# Ranking nanobody variants against a cellobiose-specific IIA component

The target is the PTS system cellobiose-specific IIA component from Erysipelotrichaceae.

Target sequence: MNEVDLTQKIEQRLLMIVAHAGDANAKVFDAIDEYESGDTERAYAILDEAQKELLIAHRSQYELMNEEAQGEEIVPSILMIHAMDICMNAANSIQYTKRLIALLETKK

Starting nanobody, numbered sequentially along the chain: EVQLVESGGGLVQPGRSLTLSCAASGFTVSDYVMGWYRQAPGKQRELVAAIYKDITYYADSVKGRFTISRDNAKNSIYLQMNSLRPEDTALYYCAALDPGGFRNYWGQGTQVTVSS

Backbone model:
């Protein structure tokens, strides 16, 4: 496998990570919209869907880390940094939103 | 205002082809990760294909049959769907991931139905 082909495969994986983590984060905003409309059960269901989709992105992220630990040369790129950032943002958004909804429900 | 408008869906027989289009306004498609997603009844929305600059990605279920492309002059992306199967039946969404934002922009979707 030549260097161009390896780079393209890594970039395709990173694009997949960005697309899945971005969708997970979009679902968090959908859940907030449902909560604002009064459908708390639907809001939690969407957050669960977001978590499941984020797991797809996390699995690919963990595979990259494992490959680097096994000696594969993984050169950092702007796309890689973006993929890791959006994964972290989605994970944080899911957990924060779950906690905020629970807090708001308690204070009713 | 960001808008994404999908078109090109319809009812087709198995083995036939369709081209979906997504016209974008309010941003430049070449600056974003752009994607096609689909949702079949009773299923979760799934990623079909994505494009960023010269990089493309395809889900295993469509690889070799579907092609994503971008036309910067028309500020649009496309999904060429060949060898369509009944399991490709879904509502297809165009999406843009804002690199600096926290939320995808979505179109309203275009229905693709593959049936005899």
């Amino acid at each position: 496998m030549n260097e161009v082909d390896l780079t393209q495969k890594i970039e395709q994986r990173l694009l997949m990570i960005v697309a899945h983590a971005g969708d997970a984060n979009a679902k968090v905003f959908d859940a907030i919209d449902e909560y604002e409309s009064g459908d708390t059960e639907r809001a939690y269901a969407i957050l669960d869907e977001a978590q499941k989709e984020l797991l797809i992105a996390h699995r690919s992220q963990y595979e990259l880390m494992n490959e680097e630990a096994q000696g594969e040369e993984i050169v950092p790129s702007i796309l890689m940094i973006h993929a890791m950032d959006i994964c972290m943002n989605a994970a944080n958004s899911i957990q924060y939103t779950k906690r905020l909804i629970a807090l708001l429900e308690t204070k009713k | 205002e960001v808008q994404l408008v999908e078109s090109g869906g319809g009812l087709v027989q198995p083995g036939r082809s369709l081209t979906l289009s997504c016209a974008a306004s309010g941003f430049t498609v070449s600056d974003y990760v752009m994607g096609w997603y689909r949702q079949a009844p009773g299923k979760q929305r799934e990623l079909v294909a994505a494009i960023y600059k010269d990089i493309t990605y395809y889900a295993d279920s469509v690889k070799g049959r579907f092609t994503i492309s971008r036309d910067n002059a028309k500020n649009s992306i496309y999904l060429q769907m060949n060898s369509l199967r009944p399991e490709d039946t879904a509502l297809y969404y165009c999406a843009a991931l804002d690199p600096g934002g926290f939320r995808n922009y979505w179109g309203q979707g275009t229905q693709v139905t593959v049936s005899s």

Nothing here is measured: all structures and effects on binding are computed predictions.

Design 1. The changes are Y57R and R103L. In the starting nanobody, the first parent, Y57 of CDR2 rests on target L15 and M16, while R103 of CDR3 lies against target F29 and forms a salt bridge with D33. The pair is predicted to weaken binding and is dropped. The variant cannot be placed reliably on the target. Putting a charge on a hydrophobic patch and removing a salt bridge are both plausible costs.

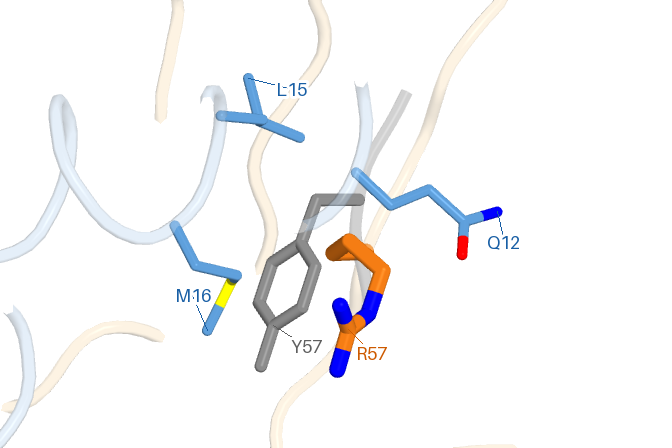
Y57R beside target Q12, L15 and M16, with the old side chain gray, the new one orange and target residues blue. The close-ups each come from a single predicted structure, whose polar contacts are dashed; the description keeps to bonds found in a majority of the models.

Design 2. L97I alters a CDR3 leucine that touches target V18. The change is predicted to be harmless but no real gain, so the parent stays. Isoleucine meets target A19 instead, apparently trading one small hydrophobic contact for a comparable one.

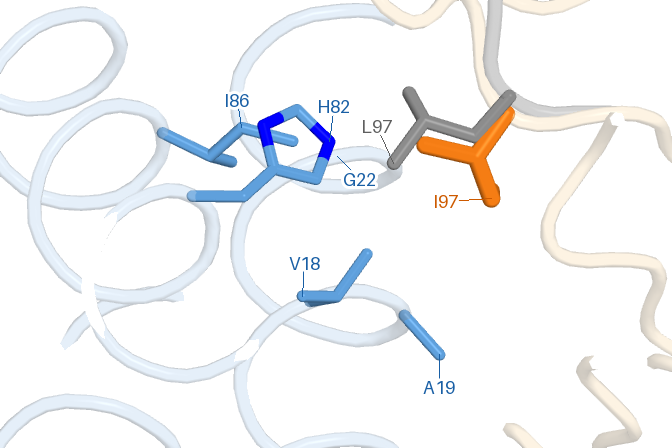
L97I with target V18, A19, G22, H82 and I86.

Design 3. F102G removes a CDR3 ring that leans on target N89, at a position whose backbone hydrogen-bonds to target N25. The design ranks higher and becomes the parent. Glycine only grazes target N25 and F29, so new contacts do not explain the gain. The bulky ring may fit poorly between the target's polar asparagines, or glycine may let the loop relax.

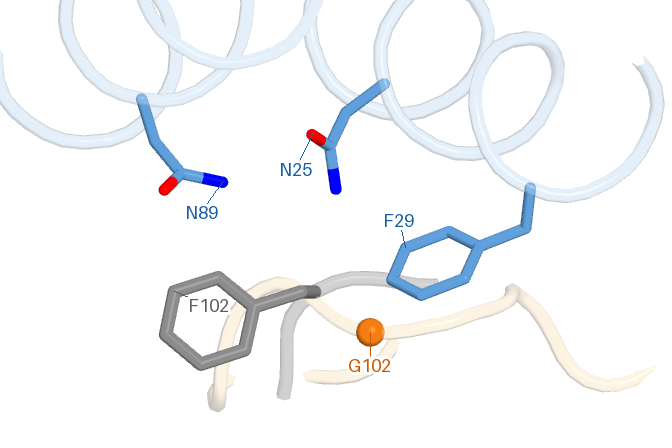
F102G near target N25, F29 and N89.

Design 4. This design combines Y52W, Y57L and G102Y. In CDR2, Y52 contacts target L79 and Y57 covers target L15 and M16, while G102 in CDR3 makes little contact. It ranks lower and is set aside. W52 and L57 keep the old partners, and Y102 reaches target F29 and N89 and restores the backbone bond to N25. However, binder R103 loses its salt bridge to target D33. A ring at 102 may again disturb the loop, though the CDR2 changes could also contribute.

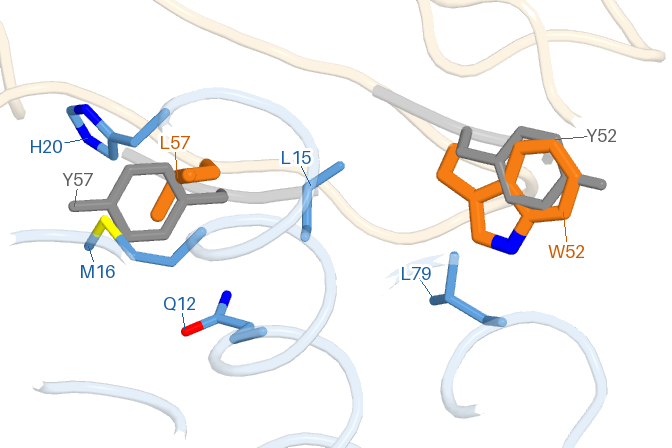
Y57L and Y52W with target Q12, L15, M16, H20 and L79.

Design 5. I51P, L97P and G101T come together. I51 of CDR2 only brushes target L15; in CDR3, L97 sits against target V18 and G22, and the G101 backbone hydrogen-bonds to target N25. The set is predicted to be very harmful, and the parent is kept. No dependable binding arrangement emerges. The prolines are the likeliest cause, since proline restricts the backbone and lacks the amide hydrogen that helps pair strands at the base of a loop.

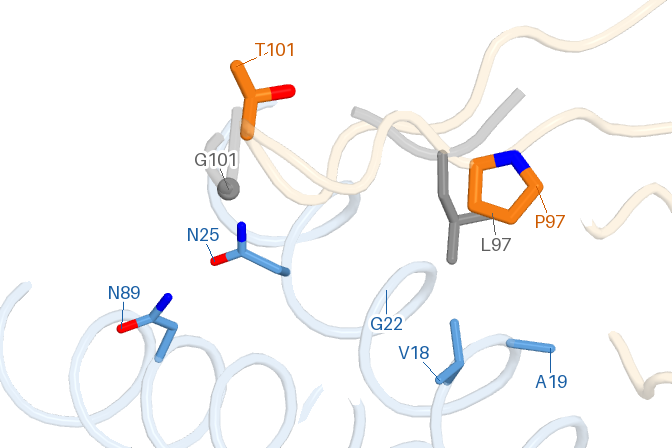
L97P and G101T with target V18, A19, G22, N25 and N89.

Design 6. P99L, G102Q and N104M all lie in CDR3. P99 scarcely reaches target H82, G102 skims target N25 and F29, and N104 touches target A26. The combination is predicted to strengthen binding greatly and becomes the parent. L99 fits against target V18 and H82, with a backbone hydrogen bond to the latter. Q102 hydrogen-bonds to target D85 and N89 and contacts I86, while M104 lies over target G22 and D23. Binder R45 gains a salt bridge to target D30 as binder R103 leaves target F29 and D33. The loop probably fills the helical surface better, but no single change can take the credit.

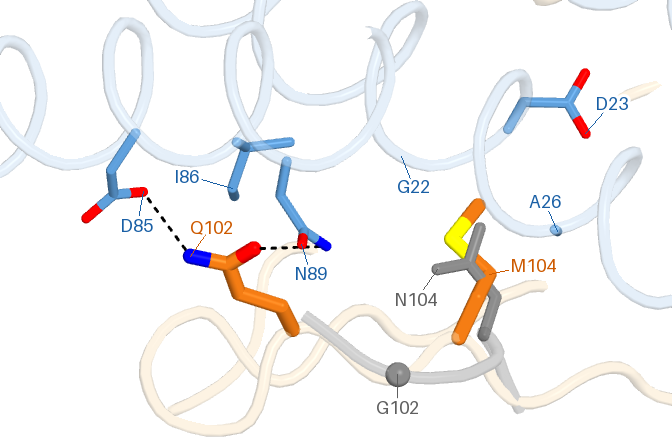
G102Q and N104M, with the two binders superimposed, beside target G22, D23, A26, D85, I86 and N89.

Design 7. The changes are A50W, Y57V and Q102Y. A50 of CDR2 touches target L15, Y57 covers target L15 and M16, and Q102 bonds to target D85 and N89. The design ranks far lower and is dropped. W50 adds contact with target A19 and V57 with target Q12, while Y102 exchanges the glutamine's hydrogen bonds for ones to target N25 and H82. Extra contacts need not mean a better fit: binder V33 and L97 both leave target V18, suggesting that the large rings displace their neighbors.

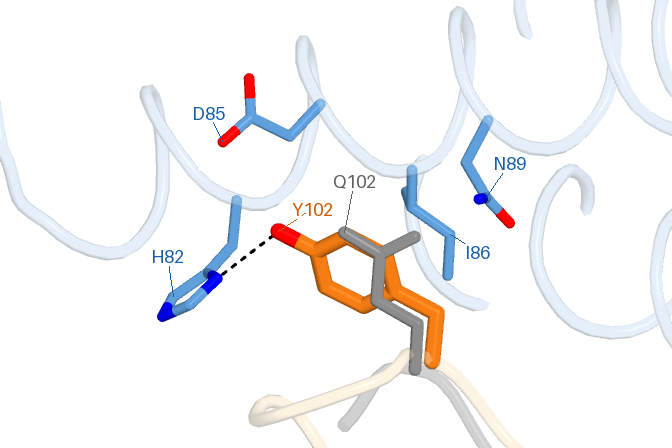
Q102Y among target H82, D85, I86 and N89.

Design 8. V33I enlarges a CDR1 residue that sits on target L15 and V18, and Y57F removes the hydroxyl from the ring over target L15 and M16. Binding is predicted to weaken sharply, so neither is kept. Both residues retain their partners, but binder L97 and L99 lose target V18, and binder Q102 loses its bond to target D85. The extra methyl group at 33 may nudge CDR3 aside, although its effect cannot be separated from that of Y57F.

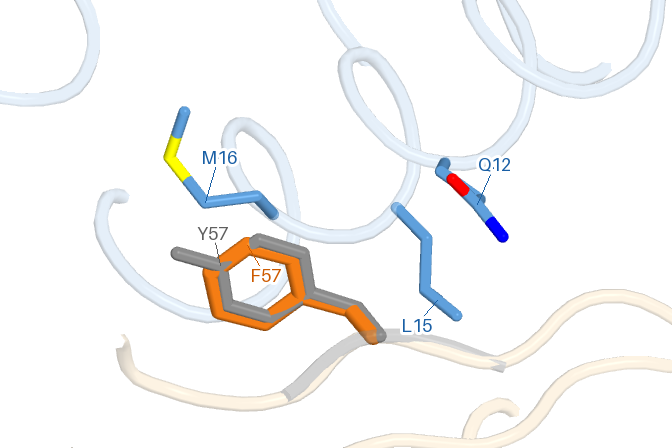
Y57F beside target Q12, L15 and M16.

Design 9. This design carries I55Y, Y57I and L99N. I55 of CDR2 nestles among target E11, Q12 and L15, Y57 rests on target L15 and M16, and L99 meets target V18 and H82. It ranks lower, leaving the parent in place. Y55 now touches target Q8 and E11, I57 adds target Q12, and N99 hydrogen-bonds to target H82 but misses V18. Binder Q102 also loses its hydrogen bonds. That loss and poorer hydrophobic cover may both matter.

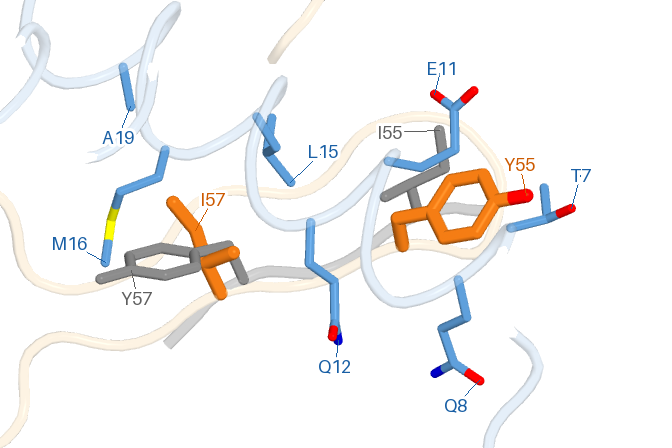
I55Y and Y57I with target T7, Q8, E11, Q12, L15, M16 and A19.

Design 10. A50Y and I55Y replace residues that contact target L15, and L97Q replaces one that contacts target V18. Together they are predicted to be very harmful and are discarded. The complex is too uncertain for its contacts to be read. Crowding around target L15 is a reasonable guess, as is the cost of a polar amide in a hydrophobic spot.

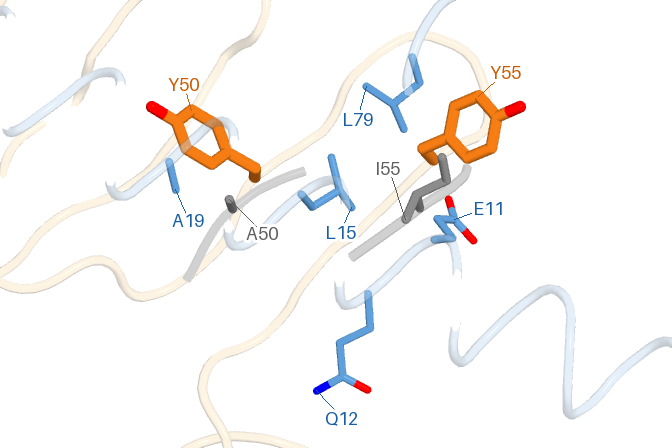
I55Y and A50Y with target E11, Q12, L15, A19 and L79.

Design 11. L99N is paired with M104Y. The leucine contacts target V18 and H82, and the methionine lies across target G22 and D23. The design ranks far below the parent, which stays. N99 makes no lasting contact, Y104 settles on target G22, N25 and A26, and binder Q102 loses its bonds to target D85 and N89. The two hydrophobic residues probably help position the loop between them.

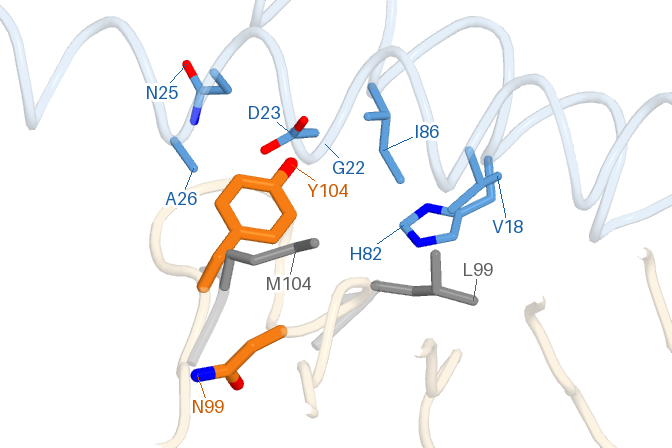
M104Y and L99N with target V18, G22, D23, N25, A26, H82 and I86.

Design 12. The changes are Y52F, Y57F and M104Q. Y52 touches target L15 and L79, Y57 target L15 and M16, and M104 target G22 and D23. The set is predicted to weaken binding and is not kept. F52 retains only target L79, F57 adds target Q12, and Q104 finds no stable partner. Binder L97 and L99 also slip off target V18. Glutamine is about as long as methionine, so its disengagement suggests that position 104 needs nonpolar character as well as reach.

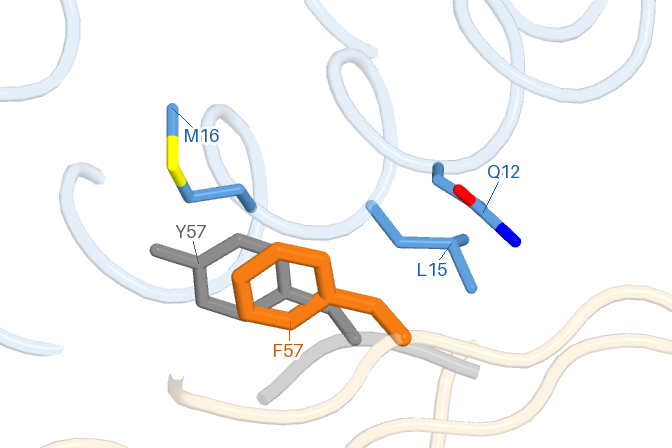
Y57F against target Q12, L15 and M16.

Design 13. Y57T shortens the side chain over target L15 and M16, and G101T alters a CDR3 residue with no persistent target contact in this parent. The pair is predicted to be helpful and is carried forward. T57 keeps the old partners, adds target Q12 and hydrogen-bonds to its backbone, while T101 stays unengaged. Framework R45 gains a backbone hydrogen bond with target K27, although binder L97 and L99 lose target V18. Threonine's methyl and hydroxyl seem suited to the mixed surface at 57, but T101 could also help by stiffening CDR3.

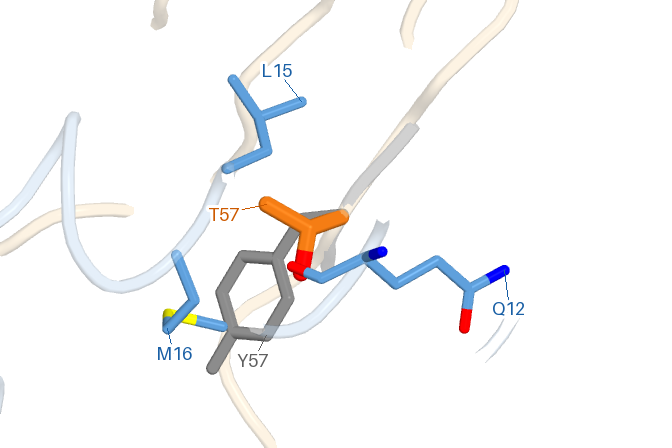
Y57T beside target Q12, L15 and M16.

Design 14. M104D alone replaces the methionine that now spans target G22, D23 and A26. It is predicted to weaken binding greatly, and methionine stays. Aspartate hardly reaches target G22 and A26, and binder Q102 comes away from target I86 and N89. The short, charged side chain probably leaves this shallow patch uncovered and is repelled by target D23.

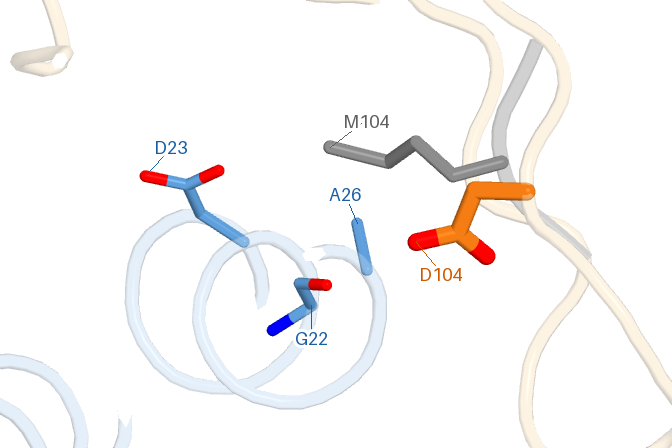
M104D near target G22, D23 and A26.

Design 15. Y52F takes the hydroxyl off the ring that contacts target L15 and L79. The design ranks about level with the parent, which is retained. Phenylalanine keeps both partners, suggesting that the ring does the work here. It also hints that the other changes caused the decline in design 12.

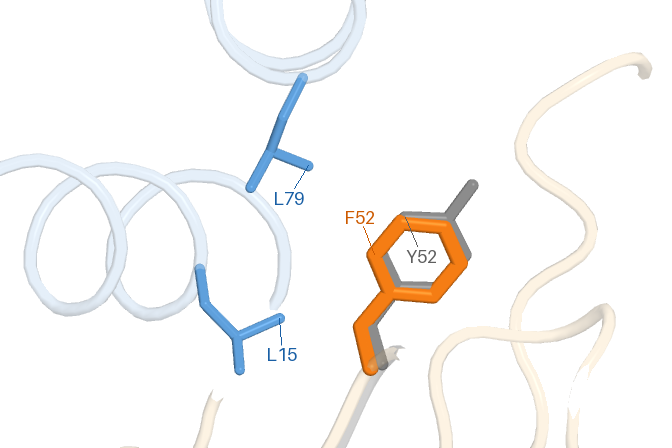
Y52F with target L15 and L79.

Design 16. A50H and I55F alter CDR2 residues that touch target L15, with I55 also meeting target E11 and Q12. The design ranks far lower and is dropped. It has no trustworthy placement on the target. As in design 10, rings at both positions may be too bulky for the space around target L15.

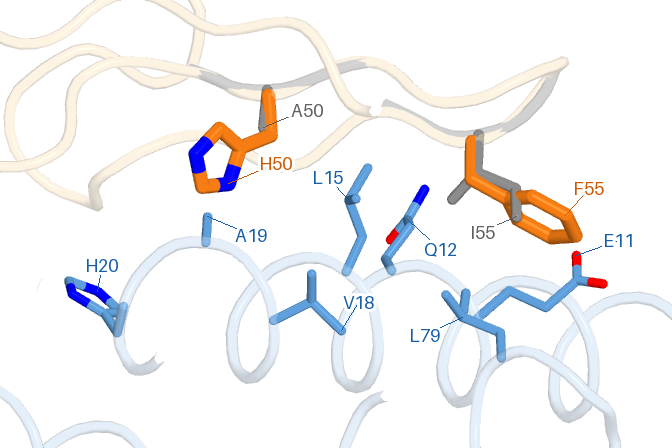
I55F and A50H, with the two binders superimposed, beside target E11, Q12, L15, V18, A19, H20 and L79.

Design 17. L97H and L99N replace CDR3 leucines that now rest on target I86 and H82, respectively. The pair is predicted to be harmful, so the parent stands. H97 shifts to target V18 and A19, and N99 hydrogen-bonds to target H82. Binder T57 loses its bond to target Q12, and binder M104 leaves target A26. The new polar interactions apparently do not repay the lost hydrophobic packing.

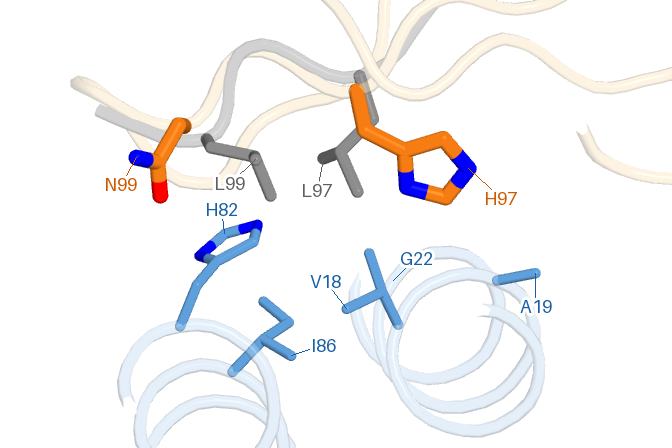
L97H and L99N with target V18, A19, G22, H82 and I86.

The best overall is design 13, which ranks far higher than the start and has a confidently predicted interface. It differs from the start by Y57T, P99L, G101T, F102Q and N104M.

Final sequence: EVQLVESGGGLVQPGRSLTLSCAASGFTVSDYVMGWYRQAPGKQRELVAAIYKDITTYADSVKGRFTISRDNAKNSIYLQMNSLRPEDTALYYCAALDLGTQRMYWGQGTQVTVSS

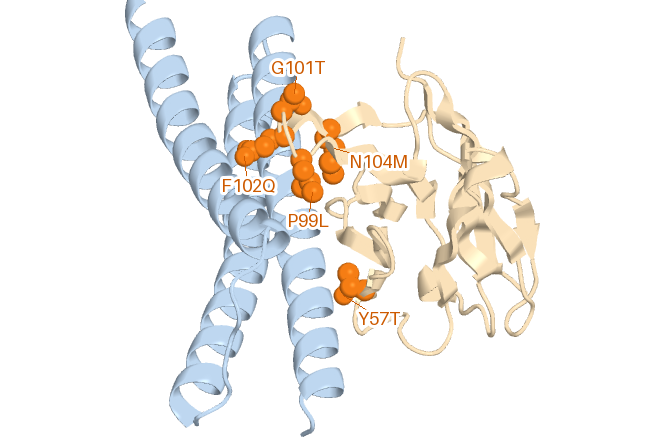
The whole final complex, with the target pale blue, the binder pale orange and side chains that differ from the start as orange spheres.

The predictions favor a binder that lies closely against this target's helices. Around target L15, that means compact V33, A50 and I55, tyrosine or phenylalanine at 52, and threonine at 57 to bond with the backbone of target Q12. In CDR3, they favor aliphatic residues at 97 and 99 against target I86 and H82, glutamine at 102 to bond with target N89, and flexible, nonpolar methionine at 104 over target G22, D23 and A26. Framework Y37, Q44, R45, L47 and W106 complete the modelled interface, with R45 forming salt bridges to target D23 and D30, but none of these is varied.

The clearest things to avoid, each tested by a single change, are aspartate at binder position 104 and phenylalanine at 102. Combined changes also argue, less directly, against rings at 50 and 55, extra bulk at 33, prolines at 51 and 97, tyrosine at 102, and polar replacements for the CDR3 leucines.